# Nanobody edits against UPF0225 protein AMETH_4412

Target, UPF0225 protein AMETH_4412: MRCPCGSGETYENCCAPLHRGESAAPTAERLMRARFSAFAVGDVGYLLASWHPDTRPATIRLDPDQRWTRLEVLATTGGSPFHTDGTVEFRAHYRTPDGPGSLHEDSEFTRVDGRWVYTRPRRVARRA

Starting nanobody, numbered sequentially along the chain: EVQLVESGGGVVQPGGSLRLSCAASGFTISDYQLYWYRQAAGIERELIASITDKGNIWYVDSVKGRFTISRDNSENTMYLQMNSLRAEDTGLYYCAASRGGGALPSYDDYYWGQGTLVTVSS

Co-folded model of the target and the binder:
Amino acid sequence: MRCPCGSGETYENCCAPLHRGESAAPTAERLMRARFSAFAVGDVGYLLASWHPDTRPATIRLDPDQRWTRLEVLATTGGSPFHTDGTVEFRAHYRTPDGPGSLHEDSEFTRVDGRWVYTRPRRVARRA
Amino acid sequence: EVQLVESGGGVVQPGGSLRLSCAASGFTISDYQLYWYRQAAGIERELIASITDKGNIWYVDSVKGRFTISRDNSENTMYLQMNSLRAEDTGLYYCAASRGGGALPSYDDYYWGQGTLVTVSS
Repeated sequence: MRCPCGSGETYENCCAPLHRGESAAPTAERLMRARFSAFAVGDVGYLLASWHPDTRPATIRLDPDQRWTRLEVLATTGGSPFHTDGTVEFRAHYRTPDGPGSLHEDSEFTRVDGRWVYTRPRRVARRA
Repeated sequence: EVQLVESGGGVVQPGGSLRLSCAASGFTISDYQLYWYRQAAGIERELIASITDKGNIWYVDSVKGRFTISRDNSENTMYLQMNSLRAEDTGLYYCAASRGGGALPSYDDYYWGQGTLVTVSS
């Protein structure tokens, strides 16, 4: 299985070690790609573990009729191994029984105890 | 049917105040992360304030100290008190609710209001 994050590697050689907790994402962008893979494979545990504790939802409901198909990273600010915060702007593509769609978000990431976590959305646009 | 309805928008002079309300129906807000977004012409909706189901509050720097978000779970309603309004606060204000909280919830995981217009002009 090719990794859903779009690296060109297999899932097992790309995001699976992060999802199993064997390594941590070194940048906000890497974390965004790992979280997209987690949404695509349904790894709710990774999504919750990589969420800022102050903004983390109690549970995550994944829609079984929705399939995430592709992630485009459009821009980043900060988010390097040497920063404590950053943003990742992306477009995520999906399919449902009603057809394809996409979600555009510019997302804030921060460090908690040295690890990158998703914190909150900053800008959101929908394209039908 | 699930619905969020904003109210309280209008025209106001700089330095004035408005109070926005966001009433939810068809679901209860108690387990939801709640958001106010602002959309100026030609740009994406920008998050300006949020309040979690646990009561943790955040503001974007441009509104901090002037705006106050609150929630009243017993009334199923969220509020935004906007003081010291400026011309750059002009825009459509949307409330939103999400159980999954941003960055790739289910594509349907956000409920959005229709928006209420705030115009700050002299």

All structures and binding outcomes here were computed, not measured.

Round 1. The edits S106T and Y107F altered CDR3, where S106 had grazed target R61, D63 and Q66, and Y107 had packed on target Y94 and made a backbone hydrogen bond to Q66. Predicted affinity was maintained, and the starting design remained the incumbent. T106 rested on target L62, and F107 on target Q66 and Y94, suggesting that the tyrosine hydroxyl was dispensable in this pairing.

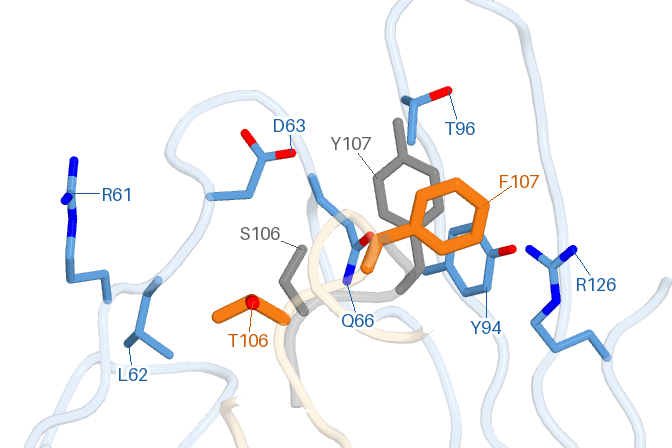
S106T and Y107F near target L62, Q66 and Y94, with old side chains gray, new ones orange and target residues blue. Each close-up shows one of several predicted models, with close polar atoms joined by dashes; some don't hold up in repeat predictions, and the text doesn't count them.

Round 2. Y35F in CDR1 was paired with G102R in CDR3. Y35 had packed against target P121, while G102 had only brushed target W51, E105, Y118 and P121. The predicted binding outlook was positive, and both edits entered the incumbent. R102 formed a salt bridge with target E105, hydrogen-bonded to the H104 backbone and lay against L103, P121 and V124. F35 just reached target P121, and binder E44 gained a salt bridge with target R123. The arginine's contacts offered a plausible explanation, but neither edit was tested alone on the starting design.

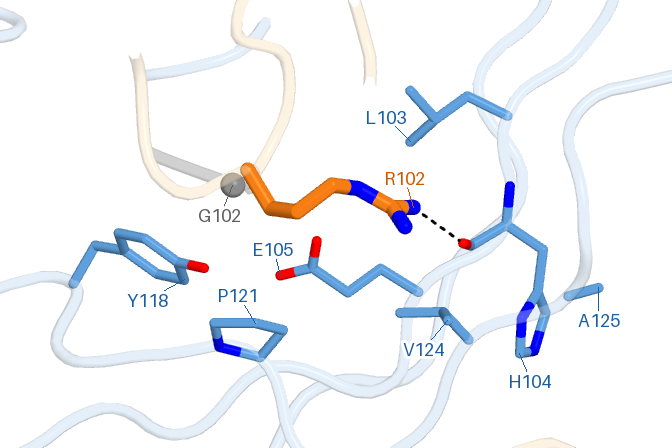
G102R among target L103, H104, E105, P121 and V124.

Round 3. Y107W enlarged a CDR3 ring that now lay against target D63 and Q66, with a backbone hydrogen bond to R127. The variant was predicted to grip less firmly than the incumbent. W107 traded those contacts for packing on target R126, perhaps because the bulkier indole did not fit where tyrosine had sat.

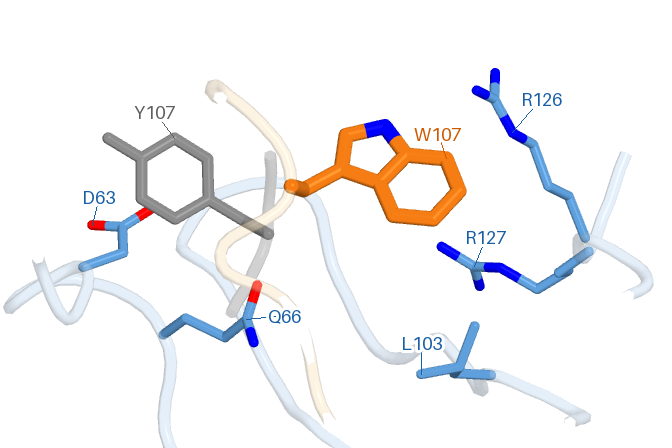
Y107W with target D63, Q66, R126 and R127.

Round 4. Q33V replaced a CDR1 glutamine that hydrogen-bonded to the backbone of target T55. The modelled binder was likely looser than the incumbent. V33 made no lasting target contact. Valine is shorter and has no polar group, so the missing bond was a probable cause.

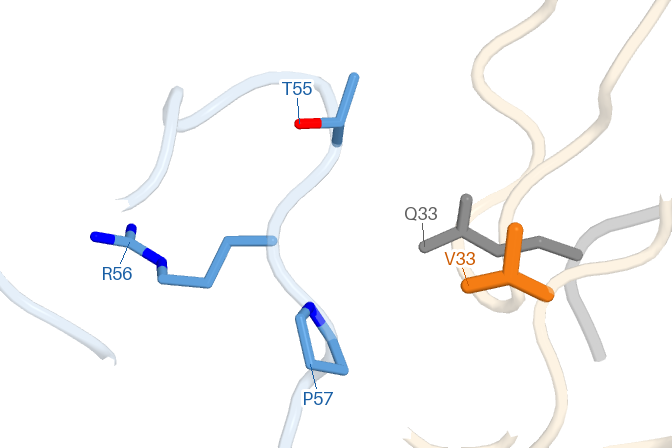
Q33V beside target T55, R56 and P57.

Round 5. G101L and A103K changed two small CDR3 residues. Both had made backbone hydrogen bonds to target Y118, and A103 had also packed on that ring and bonded to target E105. Predicted affinity decreased sharply. The nanobody shifted, leaving L101 skimming target I60 and R61, and K103 skimming target R61, D63 and Q66. Added bulk probably kept the loop's backbone from its partners, though either edit could have been responsible.

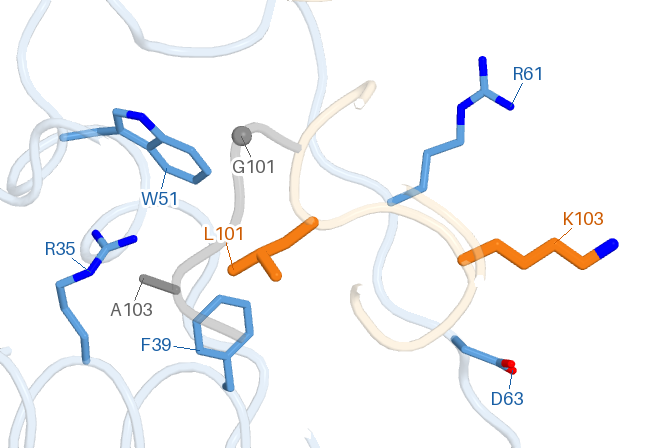
G101L and A103K near target W51, R61 and D63, with the old binder laid onto the new pose.

Round 6. A103L alone enlarged the alanine that sat against target Y118 and bonded through its backbone to E105 and Y118. The computed outlook was strongly negative. The new leucine reached target F39, W68 and L103, but the backbone bonds disappeared. Extra hydrophobic contact apparently could not replace the close approach that a small residue allowed.

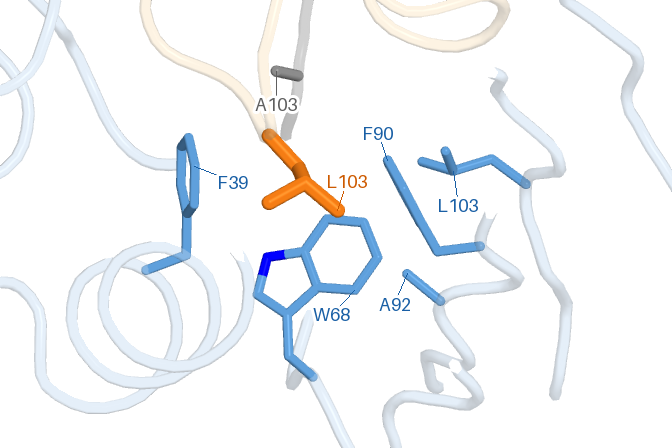
A103L near target F39, W68 and L103, with the old binder laid onto the new pose.

Round 7. F35T removed a CDR1 ring in only glancing contact with target P121. The result was expected to hold the target far less firmly than the incumbent. T35 had no steady partner, and binder Q33 lost its bond to target T55. Direct contact hardly explained so large a drop; an aromatic ring here may have supported the neighboring loops.

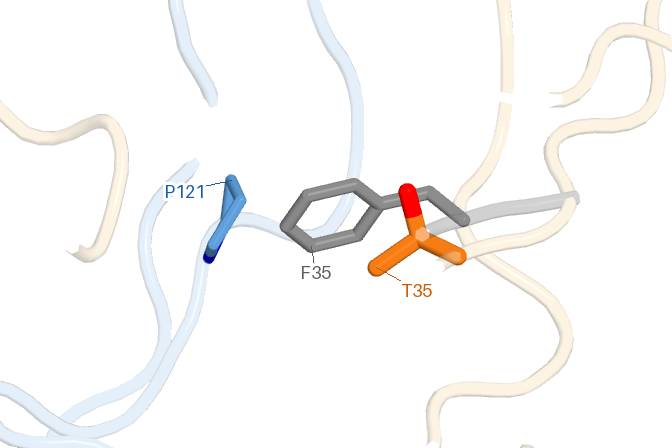
F35T beside target P121.

Round 8. R102K swapped the CDR3 arginine that paired with target E105, bonded to the H104 backbone and packed on L103, P121 and V124. Binding was modelled as much looser than the incumbent's. K102 merely grazed target F39 and R61, and framework contacts with target R123 and R126 vanished. Positive charge alone seemed insufficient to hold the arginine's arrangement.

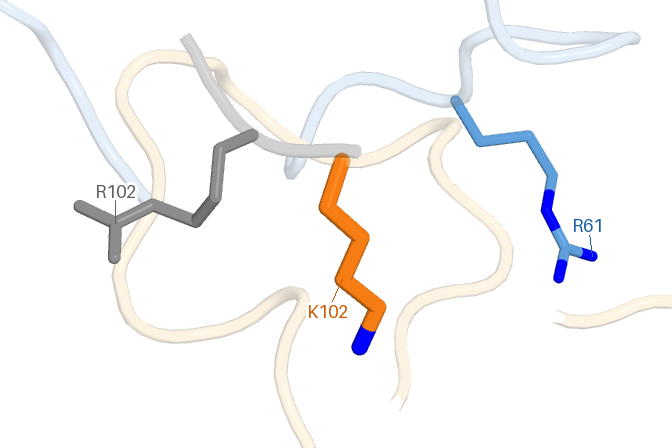
R102K near target R61, with the old binder laid onto the new pose.

Round 9. W58Y in CDR2 came with D108S in CDR3. W58 had lain against target R120 and R122, while D108 had scarcely reached target R127. Predicted affinity decreased. Y58 kept only target R120, and S108 brushed target R61 and D63. The smaller ring may have been unable to span both arginines, although its effect was not isolated.

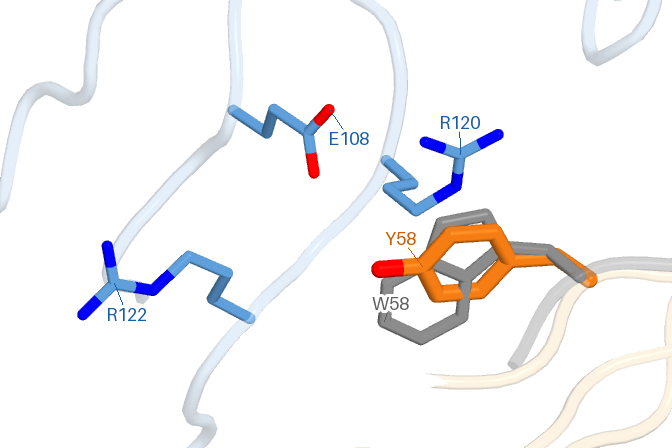
W58Y with target E108, R120 and R122.

Round 10. G100Y added a ring at a CDR3 position in faint contact with target W51 and P57. The predicted outlook was favorable, and this variant became the incumbent. Y100 packed against target P57 and I60 and hydrogen-bonded to the R61 backbone. Tyrosine likely suited this target loop by offering both a flat nonpolar face and a polar group.

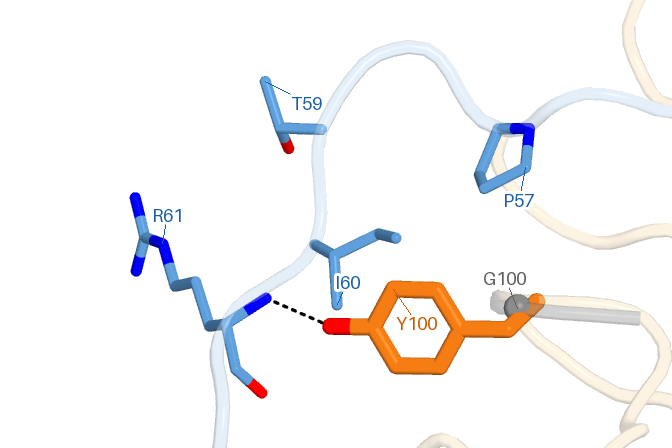
G100Y beside target P57, T59, I60 and R61.

Round 11. R102G restored glycine in place of the arginine that packed on target L103, paired with E105 and bonded to the H104 backbone. The variant was predicted to grip about as firmly as the incumbent, which kept R102. G102 only skimmed target W51, E105 and Y118. The contacts did not explain this tolerance, but with Y100 present the arginine appeared optional.

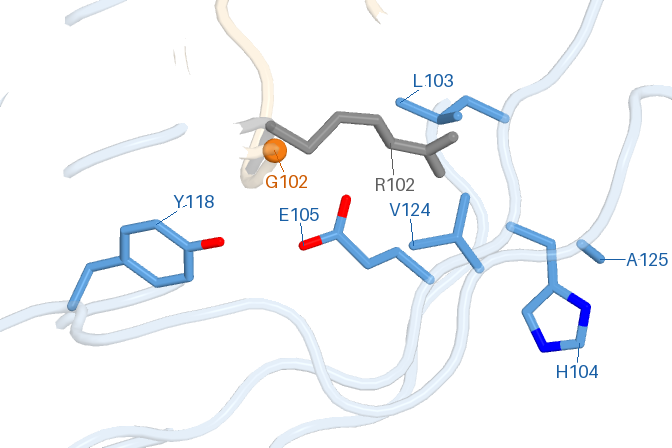
R102G near target L103, H104, E105 and Y118.

Round 12. R102S and Y107K were made together. R102 had engaged target L103, H104 and E105, while Y107 had packed on target Q66, Y94 and T96, with backbone bonds to Q66 and R127. Modelled binding was on par with the incumbent, which stayed unchanged. S102 hydrogen-bonded to target E105, and K107 kept the tyrosine's packing partners and its bond to target Q66. Lysine's long aliphatic stem may have stood in for the ring.

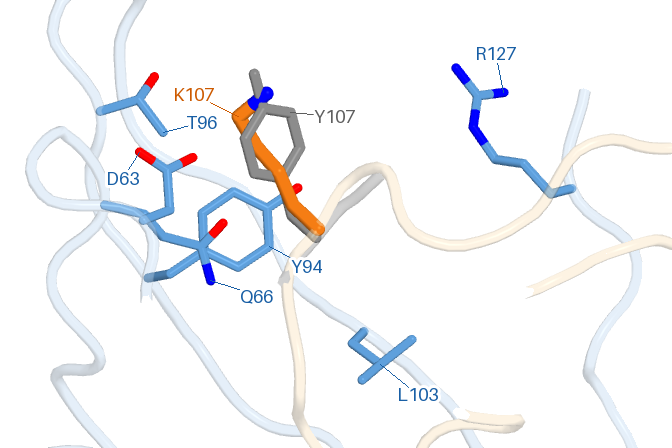
Y107K with target Q66, Y94, T96 and R127.

Round 13. K54L removed a CDR2 charge at the fringe of target P53 and R56. Predicted affinity held steady, and the edit was not kept. L54 found no stable partner, suggesting that this position contributed little.

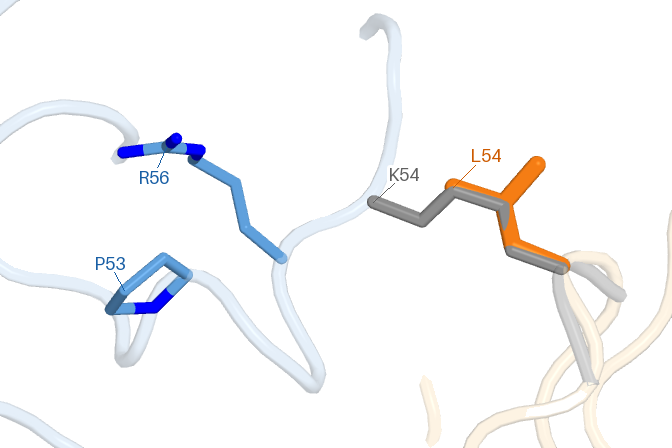
K54L near target P53 and R56.

Round 14. T52M and W58M changed CDR2, where T52 had brushed target D54 and T55, and W58 had covered target R120 and R122. The computed outlook was very unfavorable. Both methionines reached target T55, and M58 kept target R120 but lost R122. Binder Q33 and N56 lost their bonds to the backbones of target T55 and D54. Crowding of that loop, loss of the indole, or both could have been responsible.

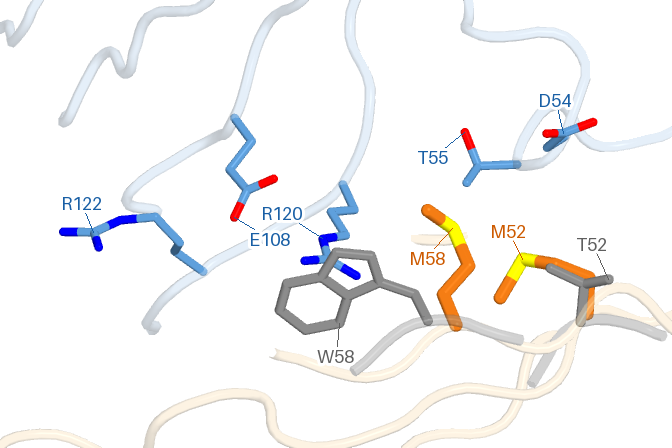
T52M and W58M with target D54, T55, R120 and R122.

Round 15. G101P replaced a CDR3 glycine that now lightly touched target Y118 and P121. The predicted grip was less firm than the incumbent's. P101 nevertheless packed on target W51, T55, P57 and Y118, so the cost may have come from restricting the loop's backbone angles.

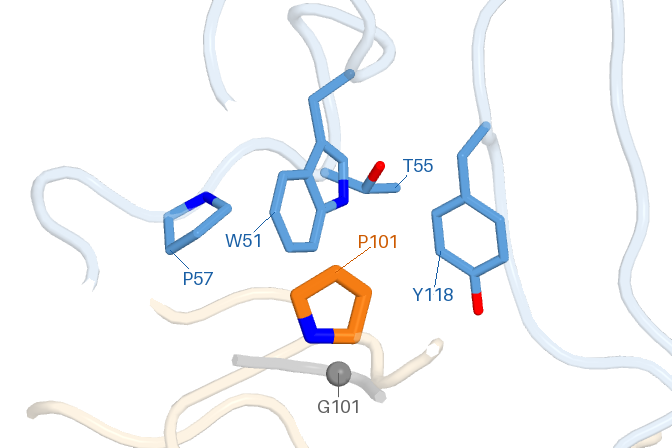
G101P among target W51, T55, P57 and Y118.

Round 16. Y100I and L104V put beta-branched residues into CDR3. Y100 had engaged target P57, I60 and R61, and L104 had nestled among target M32, F36, F39, W68, F90 and L103. The modelled binder was far looser than the incumbent. It sat differently, with I100 packing only on target P57 and V104 on target W51. Leaving the hydrophobic pocket was probably costly, but the two edits' effects could not be separated.

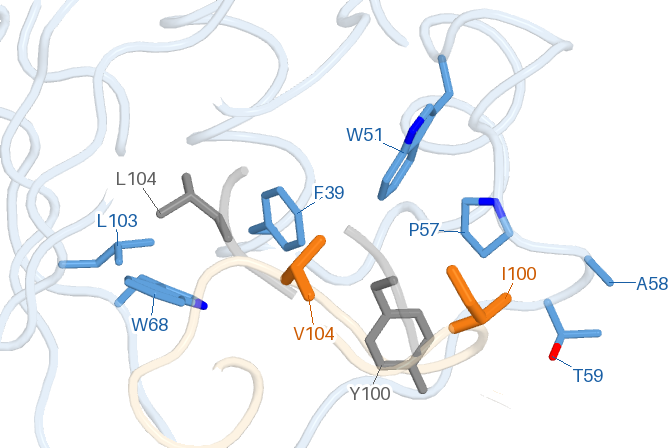
Y100I and L104V near target F39, W51, P57 and W68.

Round 17. W58Q and R102I replaced the tryptophan on target R120 and R122 and the arginine on target L103, H104 and E105. Predicted affinity fell steeply. The complex could not be modelled reliably, so no new contacts could be assigned. Earlier tolerance of glycine and serine at binder position 102 cast suspicion on W58Q, without clearing the isoleucine.

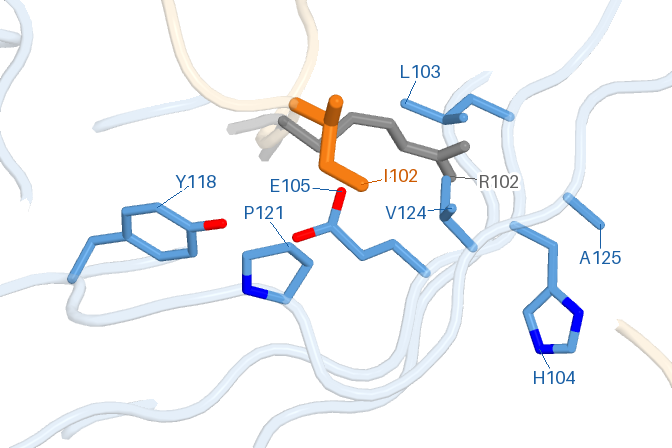
R102I with target L103, H104, E105 and Y118.

Round 18. L104Y changed the CDR3 leucine enclosed by target M32, F36, F39, W68, F90 and L103. The predicted outlook was strongly negative. Y104 retained only target M32, F39 and F90, and binder R102 lost its bond to target H104. A rigid ring with a polar tip likely fitted this nonpolar pocket poorly.

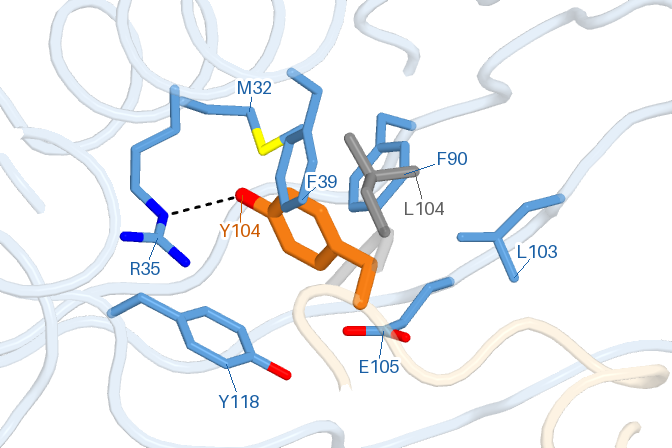
L104Y among target M32, F39, F90 and L103.

The best design carried Y35F, G100Y and G102R, had a confidently modelled interface, and was predicted to bind far better than the start: EVQLVESGGGVVQPGGSLRLSCAASGFTISDYQLFWYRQAAGIERELIASITDKGNIWYVDSVKGRFTISRDNSENTMYLQMNSLRAEDTGLYYCAASRYGRALPSYDDYYWGQGTLVTVSS

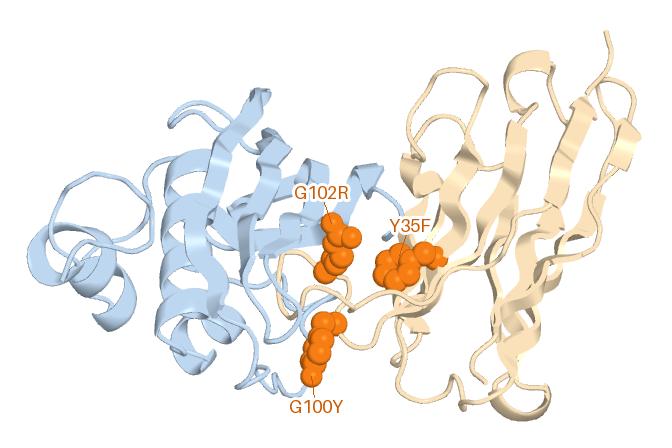
The final complex, with the target pale blue, the binder pale orange, and the Y35F, G100Y and G102R side chains as orange spheres.

Overall, the predictions favored a CDR3 with leucine at 104 in the target's hydrophobic pocket, tyrosine at 100 against target P57 and I60, and small residues at 101 and 103 near target Y118. Elsewhere on the binder, they favored glutamine at 33 bonding to the target backbone, an aromatic ring at 35 and tryptophan at 58 across target R120 and R122, though that tryptophan was only ever replaced in paired edits. Binder N56 and framework residues such as Y37, R45 and L47 also made contacts but were never edited.

Binder position 54 accepted leucine, and 107 accepted phenylalanine or lysine in paired edits. With Y100 present, 102 accepted glycine, or serine alongside Y107K. The predictions argued against valine at 33, threonine at 35, proline at 101, bulk at 103, tyrosine at 104, tryptophan at 107 and, at least without Y100, lysine at 102.